# Designing a minibinder against ribosomal protein uL10

The target is uL10, a protein of the large ribosomal subunit, from Clostridia. Its binding site is a mostly helical surface, rich in leucine and valine and bordered by charged residues and short strands.

Target sequence: MASKAVFEQKQQIVEEIKTKVKAAKSMVIVDYKGITVKNDTELRAKMREANVEYKVLKNKLVKIALNQLGYTELDKDLEGTTAISFAMGDLVAPAKIIIEAMGKYNKLSIKSGMVEGKPITAAGVKELAELPPKEVLVARVLGMLLAPISGLARVLSGTVGGLAIALKQIADNK

The starting binder, with 64 residues in three helices: DEAMERIQDRLERLMVRIIIAKHNGSEDPDDLLRELREIVEELAEVQGGDAYEPAIEQIDELLS

Backbone model:
């Protein structure tokens, strides 16, 4: 009786995770080991303000949910203390909030993430946090495309890598 | 005004796609360049004039 009720509760949690993964524009997986209660409360408040759902979830249940959706790339990151942020609005908000929190609290580390159904490494999440506001992106991208040879040279020196490097320089302000 | 906001949103999403492709190589660079081309064309329509034609030419050279 209790065993069946526990099994059904875990299945409900798995289905809720799957629903959030499908609905979220991005998710970021973090190790929250060592964060104080005060700092955790502040972090959760910032997440709520940004329409980001931040939840401590059991690794096994997250793994089951992601595997049922066809994702196995994140399995290695579902170890230790795990919290997951789900962005329902601004897809870069979790990355920016977490990077700021890492600097302020000297705790948290990014394990990995997913953006619009595509797995992304911890390094990729950090790069997302460095994107300028969308309001300035137009001017920066056009300035890169129309202006000096450094942007053009990088694009011409490699097709995918050049484009990625050229657009990465938008954040470097060079 | 709403057109510019849509352009900003499309460009932000394209930048995210580029970052993902950089780290996992999952997307054809021609698809990224075609989207960039469409965004620049839409911007040219909103702001008028032909100031953006050199950018479109650069994108077309990369696609060819």
């Amino acid at each position: 009786m209790a065993s069946k009720a526990v099994f059904e509760q875990k299945q409900q949690i798995v289905e809720e995770i799957k629903t959030k993964v499908k609905a979220a524009k991005s998710m970021v997986i973090v190790d929250y080991k060592g964060i104080t209660v005060k700092n955790d409360t502040e972090l959760r408040a910032k997440m709520r303000e940004a329409n980001v759902e931040y939840k401590v979830l059991k690794n096994k249940l997250v793994k089951i949910a992601l595997n049922q959706l066809g994702y196995t790339e994140l399995d290695k990151d579902l170890e230790g203390t795990t919290a997951i942020s789900f962005a329902m609005g601004d897809l870069v908000a979790p990355a920016k909030i977490i990077i700021e929190a890492m600097g302020k609290y000297n705790k948290l580390s990014i394990k990995s993430g997913m953006v619009e159904g595509k797995p992304i490494t911890a390094a990729g999440v950090k790069e997302l946090a460095e994107l300028p506001p969308k309001e300035v992106l137009v001017a920066r991208v056009l300035g890169m495309l129309l202006a000096p040879i450094s942007g053009l040279a990088r694009v011409l020196s490699g097709t995918v890598g050049g484009l990625a490097i050229a657009l990465k320089q938008i954040a470097d302000n060079k | 005004d709403e057109a510019m906001e849509r352009i900003q949103d499309r460009l932000e999403r394209l930048m995210v796609r580029i970052i993902i492709a950089k780290h996992n190589g999952s997307e054809d660079p021609d698809d990224l360049l075609r989207e960039l081309r469409e965004i620049v064309e839409e911007l040219a329509e909103v702001q008028g004039g032909d100031a953006y034609e050199p950018a479109i030419e650069q994108i077309d050279e990369l696609l060819s």

All structures and binding outcomes here are computed predictions, not measurements. Each candidate mutates the template, meaning the best design so far, and its mutations carry forward only if it improves on that design. Mutations are always in the binder; three-letter residue names belong to the target unless marked as the binder's.

## The hydrophobic face and its borders

Does leucine 11 to tyrosine leave the target bound more firmly than the starting design does?

Result: No, much less firmly, by prediction. In helix 1, the leucine nestles against Leu137, Val138 and Val141. With tyrosine, the binder cannot be placed reliably, suggesting that this patch does not accommodate a large ring with a polar tip.

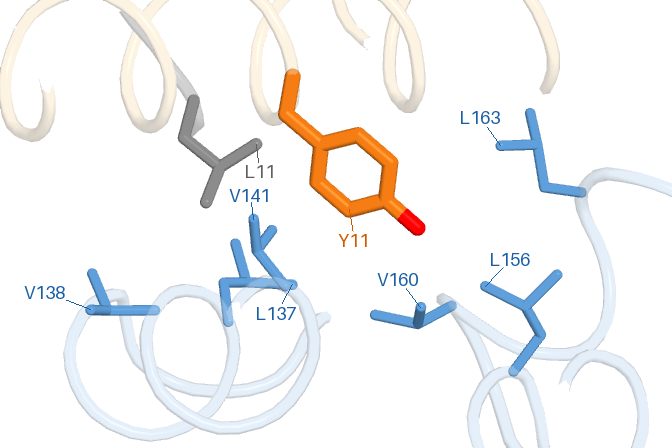
Leucine 11 to tyrosine near Leu137, Val138 and Val141, with the old side chain gray, the new one orange and target residues blue. Here and below, any dashes link polar atoms that lie close in one sampled model; the text goes by what most predictions agree on, which may be fewer bonds.

What is the expected outcome of isoleucine 18 to alanine, isoleucine 20 to leucine, leucine 43 to tyrosine and proline 54 to aspartate?

Result: Probably diminished binding. Isoleucine 18 covers Leu163, Ala164 and Leu167, whereas alanine only grazes Leu163, and aspartate loses the proline's contact with Leu146. Position 20 trades Lys118 for Ile120, while 43 keeps its partners. Lost hydrophobic contact is a plausible cause, though no mutation is isolated.

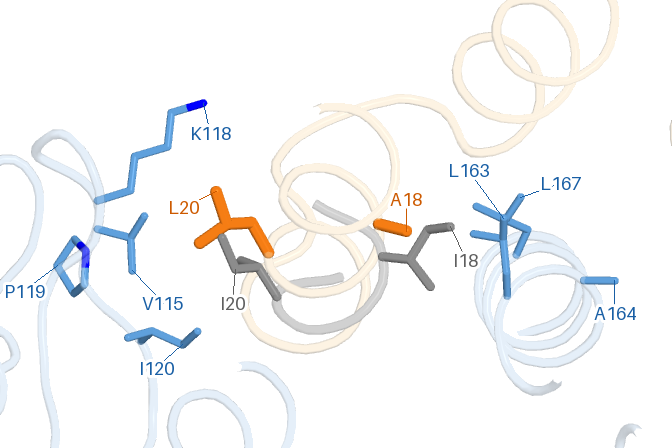
Isoleucine 20 to leucine and isoleucine 18 to alanine, with Val115, Ile120, Leu163 and Leu167.

Would asparagine 24 to arginine with glutamine 58 to arginine make a stronger or a weaker candidate?

Result: Stronger, the prediction suggests, and it becomes the template. Arginine 24 keeps the hydrogen bond to the Pro119 backbone and adds a salt bridge to Glu73. In helix 3, arginine 58 gives up Leu152 but bonds to the backbone of Ala147 as well as Leu145. Arginine's reach and multiple hydrogen bond donors could help at either position.

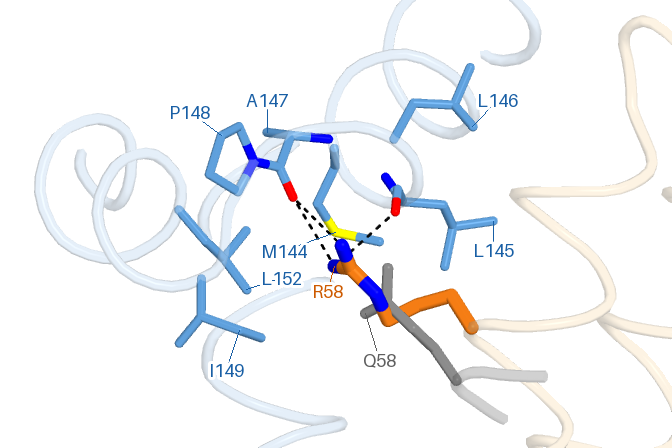
Glutamine 58 to arginine, with Leu145, Ala147 and Leu152.

Would glutamine 8 to asparagine, methionine 15 to phenylalanine, valine 16 to histidine and aspartate 30 to tryptophan hurt binding?

Result: Yes, they are predicted to hurt badly, and no dependable complex emerges. Methionine 15 and valine 16 normally lie among target leucines, including Leu131 and Leu128. Rigid rings may fit poorly there, although the other two mutations could contribute.

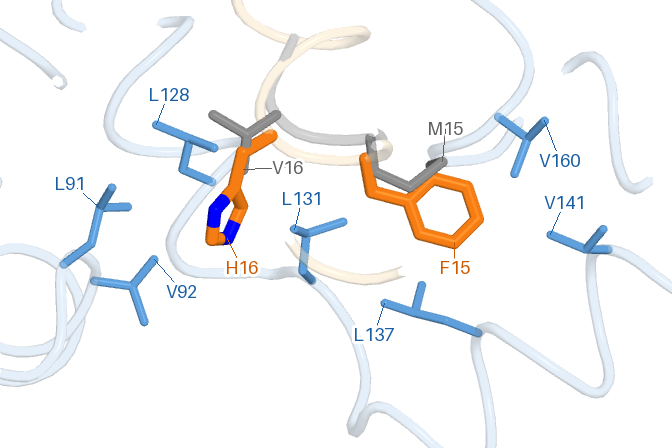
Methionine 15 to phenylalanine and valine 16 to histidine, with Leu91, Leu128, Leu131 and Leu137.

## The polar rim

Would you expect aspartate 30 to arginine to help the binder engage the target?

Result: No, predicted engagement seems unaffected. The aspartate in helix 2 forms a salt bridge with Lys174, which arginine merely brushes. Tolerating a charge reversal suggests that this bridge contributes little.

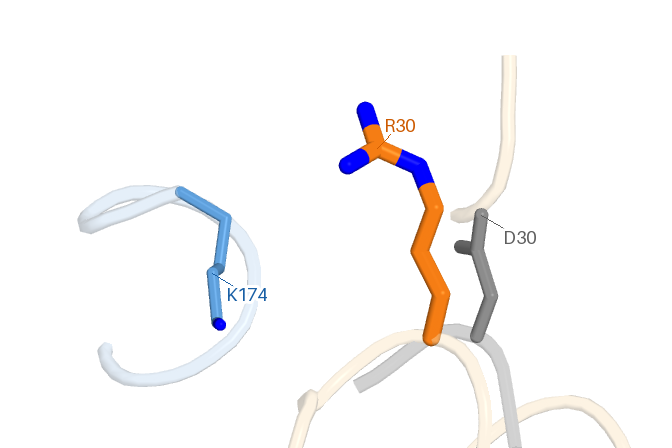
Aspartate 30 to arginine beside Lys174.

True or false: histidine 23 to glutamate with arginine 24 to threonine would outperform the template.

Result: False, they are predicted to tie. Glutamate trades histidine's hydrogen bond to Glu127 for bonds to the Thr121 side chain and the backbone of Thr121 and Gly124. Threonine loses Glu73 and Pro119. The changes may cancel, or each may matter little.

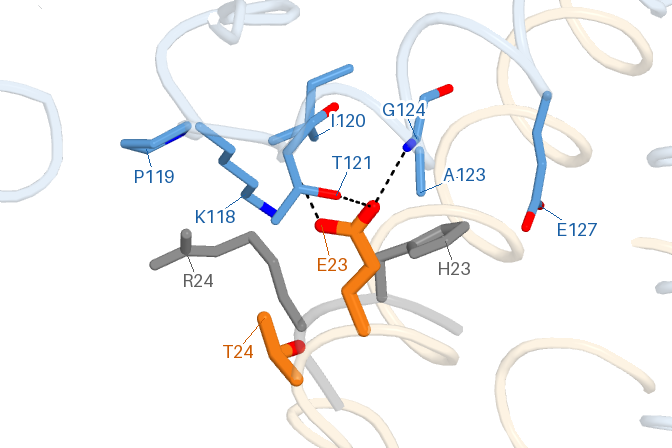
Histidine 23 to glutamate and arginine 24 to threonine, with Pro119, Thr121, Gly124 and Glu127.

## Around the target helix from Lys134 to Leu146

Does valine 40 to phenylalanine leave the target bound more firmly than the template does?

Result: Yes, more firmly as modelled, and the mutation is kept. Valine reaches only Leu142 from helix 2, while phenylalanine spans Val141, Leu142 and Leu145. The ring probably buries hydrophobic surface that valine is too short to cover.

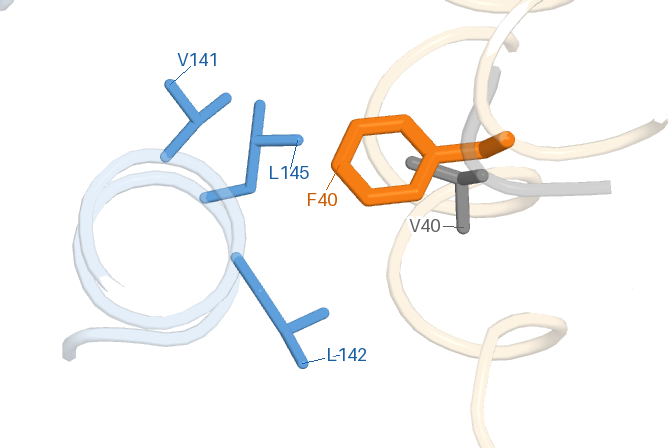
Valine 40 to phenylalanine, with Val141, Leu142 and Leu145.

What is the expected outcome of glutamine 8 to glutamate?

Result: Probably unchanged binding. Glutamine rests on Lys134, while glutamate only skims Lys134, Glu135 and Val138. With both a positive and a negative neighbour, the new charge may gain nothing overall.

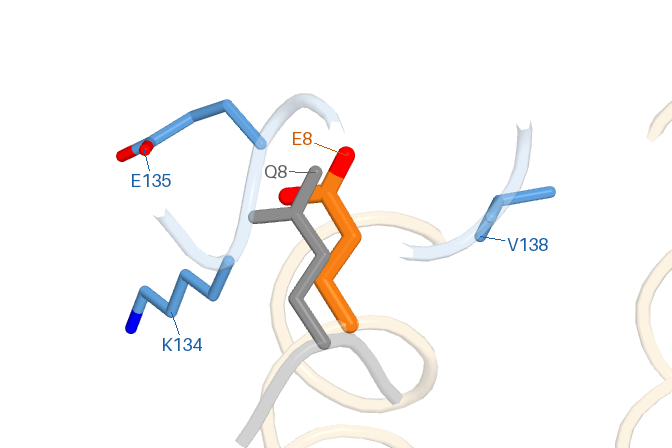
Glutamine 8 to glutamate, with Lys134, Glu135 and Val138.

Would methionine 15 to isoleucine with phenylalanine 40 to alanine make a stronger or a weaker candidate?

Result: Much weaker, the prediction suggests. The shorter, branched isoleucine keeps Leu137 and Val141 but loses Leu131 and Leu163, and alanine loses all the ring's contacts. Both mutations thin the hydrophobic interface, and their shares cannot be separated.

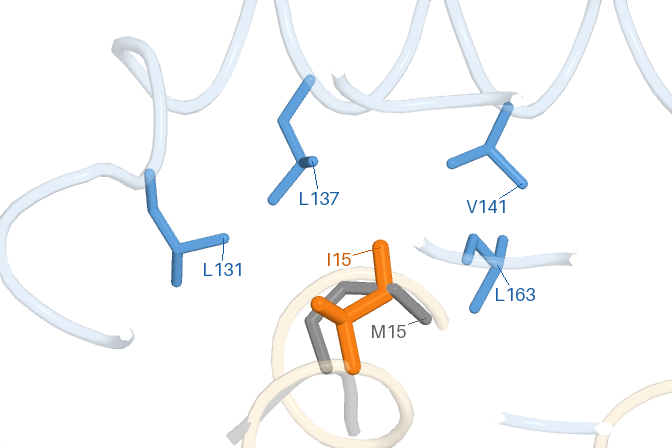
Methionine 15 to isoleucine, with Leu131, Leu137, Val141 and Leu163.

Would leucine 11 to isoleucine, isoleucine 19 to methionine, leucine 32 to methionine and alanine 55 to aspartate hurt binding?

Result: Yes, a large loss is predicted, with no trustworthy binding arrangement. Aspartate would put a charge near Leu142, Leu145 and Leu146. Reshaping position 11, or position 19 against Leu128 and Leu131, might also spoil the fit. Position 32 has no stable target contact to lose.

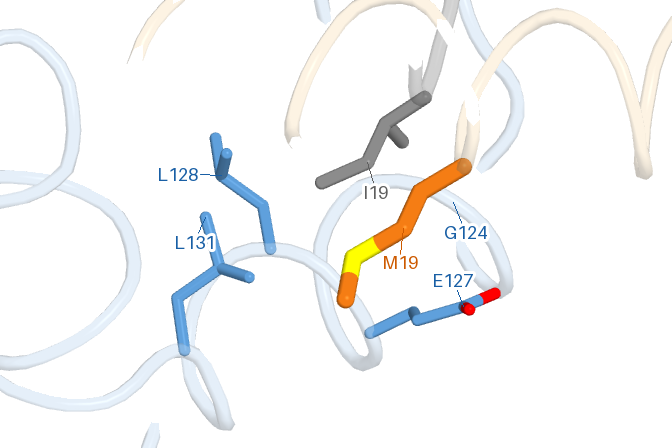
Isoleucine 19 to methionine, with Glu127, Leu128 and Leu131.

## The target's backbone and nearby side chains

Would you expect glutamine 8 to glutamate, histidine 23 to glutamate, alanine 44 to leucine and alanine 51 to arginine to help engagement?

Result: Yes, they are predicted to help, and all four enter the template. Glutamate 23 again bonds to Thr121 and Gly124, near the start of a helix, where free backbone NH groups suit a carboxylate. Position 8 stays on Lys134, leucine 44 makes no lasting target contact, and arginine 51 grazes Leu142. Both glutamates have appeared in ties, so the contacts do not establish what causes the gain.

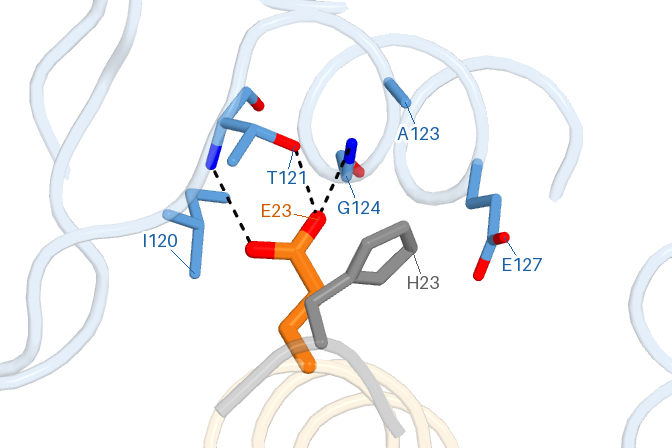
Histidine 23 to glutamate, with Ile120, Thr121 and Gly124.

True or false: arginine 24 to asparagine would outperform the template.

Result: False, a tie is predicted. Restoring asparagine removes the Glu73 salt bridge and the Pro119 hydrogen bond at no apparent cost. This hints that position 58 matters more in the earlier arginine pair, although the template has since changed.

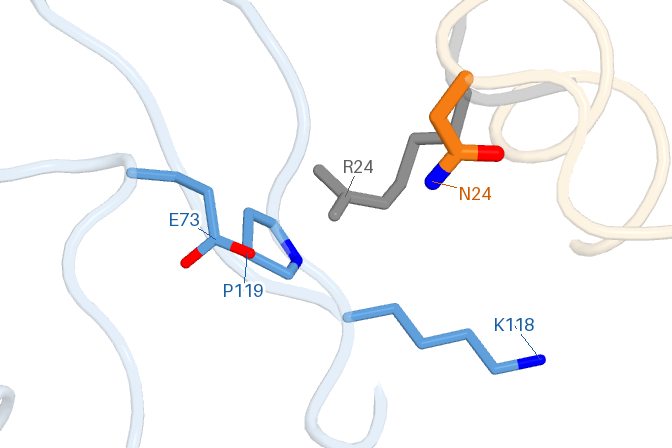
Arginine 24 to asparagine, with Glu73, Lys118 and Pro119.

Does arginine 58 to glutamate leave the target bound more firmly?

Result: No, far less firmly as modelled. Arginine lies against Leu145 and bonds to its backbone, whereas glutamate hardly reaches Ser150. Unlike arginine or the original glutamine, a carboxylate cannot donate a hydrogen bond to a backbone carbonyl, which may explain the loss.

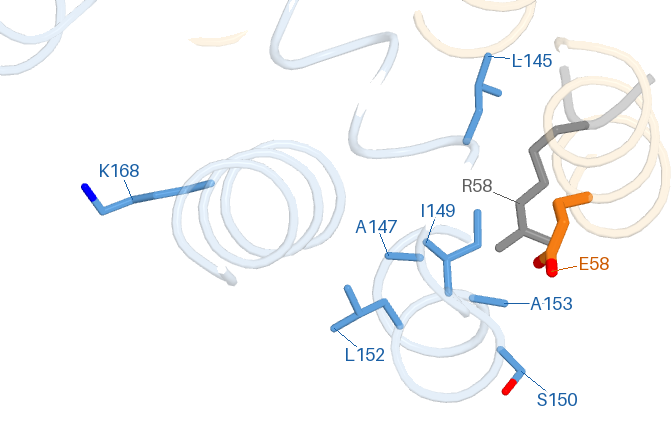
Arginine 58 to glutamate, with Leu145, Ala147 and Ser150.

What is the expected outcome of glutamate 23 to leucine, leucine 32 to tyrosine, phenylalanine 40 to leucine and alanine 55 to leucine?

Result: Probably greatly diminished binding, with the binder's placement left uncertain. Leucine can reproduce neither the glutamate's bonds to Thr121 and Gly124 nor the ring's broad surface. Added bulk at 32 and 55 may also interfere.

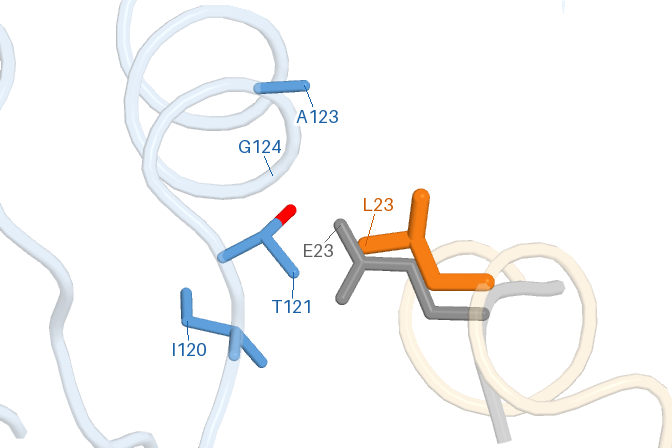
Glutamate 23 to leucine, with Ile120, Thr121 and Gly124.

## The target's strands and C-terminal helix

Would isoleucine 20 to glycine with arginine 24 to phenylalanine make a stronger or a weaker candidate?

Result: Much weaker, by prediction. Glycine abandons Val115 and Lys118 and may loosen helix 1. Phenylalanine loses the arginine's polar bonds but lies along Pro119, Ile120 and Thr121. Since position 24 tolerates other replacements, glycine is the likelier cause, though it is not tested alone.

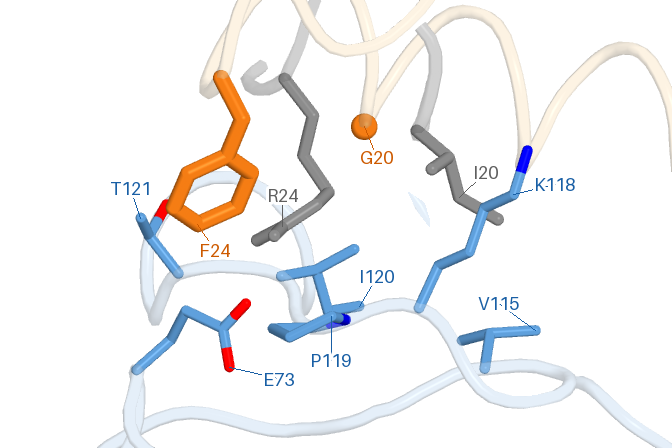
Arginine 24 to phenylalanine and isoleucine 20 to glycine, with Val115, Lys118, Pro119 and Ile120.

Would leucine 33 to methionine with leucine 62 to glutamine hurt how the binder sticks?

Result: Yes, the pair is predicted to hurt. Position 33 loses Leu167, position 62 loses its light touch on Ala171, and the binder's Ile18 comes off Leu163. Together these suggest a looser fit along this target helix.

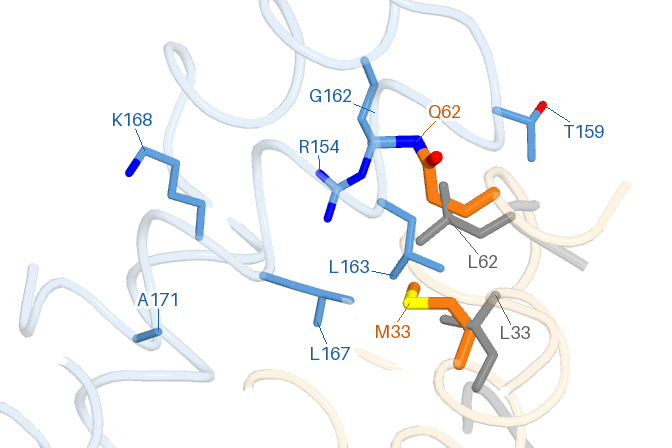
Leucine 62 to glutamine and leucine 33 to methionine, with Leu163, Leu167 and Ala171.

Would you expect aspartate 30 to arginine to help on the present template?

Result: No, computed engagement again seems unaffected. The Lys174 salt bridge gives way to a glancing contact with Ile170, supporting the inference that the bridge is dispensable.

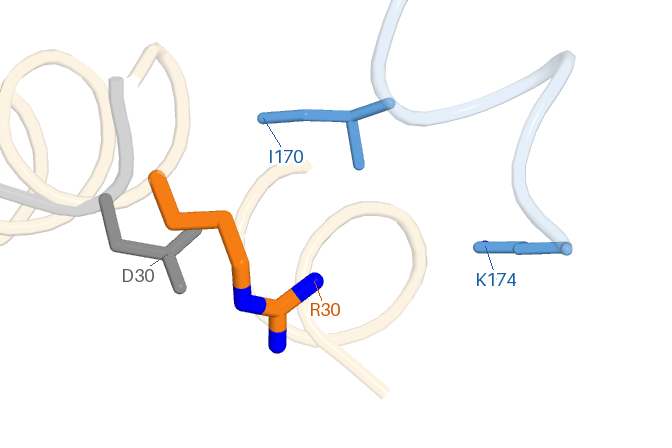
Aspartate 30 to arginine, with Ile170 and Lys174.

True or false: arginine 24 to tyrosine would outperform the template.

Result: False, the two are expected to tie. Tyrosine loses Glu73 but rests on Pro119 and keeps the backbone hydrogen bond. A ring seems acceptable here, which further implicates glycine 20 in the earlier loss.

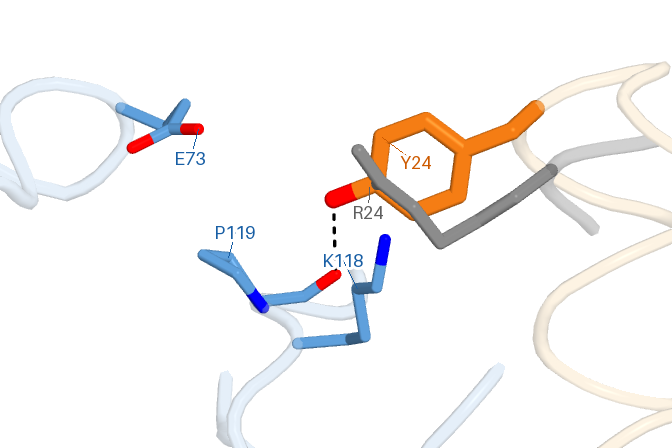
Arginine 24 to tyrosine, with Glu73, Lys118 and Pro119.

Do leucine 11 to valine, isoleucine 20 to methionine, glutamate 23 to isoleucine and leucine 36 to isoleucine leave the target bound more firmly?

Result: No, far less firmly by prediction, and no reliable complex is found. Isoleucine 23 cannot make the glutamate's hydrogen bonds. The other mutations reshape side chains facing Leu137, Val115 and Leu145, so several poor fits may add up.

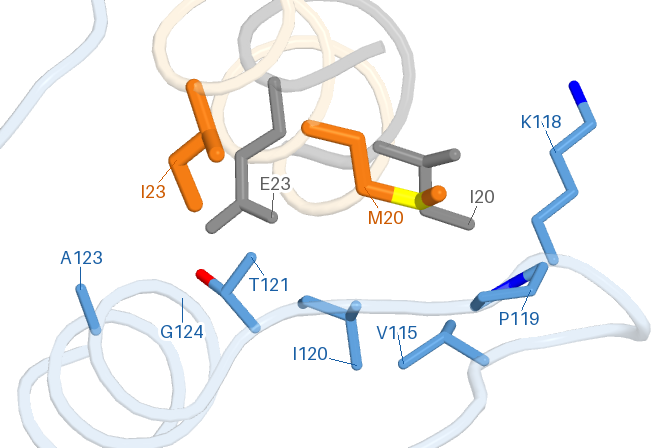
Glutamate 23 to isoleucine and isoleucine 20 to methionine, with Val115, Lys118, Thr121 and Gly124.

## The whole interface

The best design is the candidate that adds glutamates 8 and 23, leucine 44 and arginine 51 to the inherited arginines 24 and 58 and phenylalanine 40. It is predicted to bind far better than the starting design, and its interface is modelled with confidence.

Its sequence: DEAMERIEDRLERLMVRIIIAKERGSEDPDDLLRELREIFEELLEVQGGDRYEPAIERIDELLS

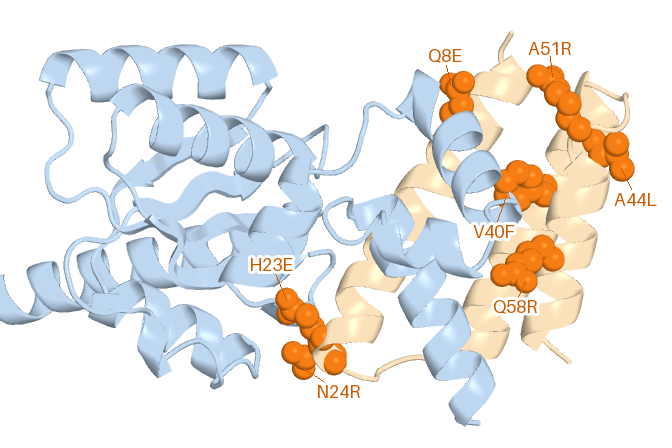
The final complex, with the target pale blue, the binder pale orange and side chains that differ from the start as orange spheres.

The predictions favor close hydrophobic coverage of the target from Leu137 to Leu145. The clearest evidence, from single mutations, supports the binder's Leu11 and Phe40, along with its Arg58, a long hydrogen bond donor reaching the Leu145 backbone. Combined mutations suggest keeping the binder's Met15, Val16, Ile18, Ile19, Ile20 and Leu33 against the neighbouring nonpolar surfaces. Its Glu23 suits the backbone around Thr121, though its separate benefit is unproven.

Binder positions 8, 24 and 30 appear tolerant, and the salt bridges to Glu73 and Lys174 seem optional. The predictions argue against tyrosine at 11 and glutamate at 58, and, less directly, against shrinking the side chains at 18, 20 and 40 or reshaping several hydrophobic contacts at once.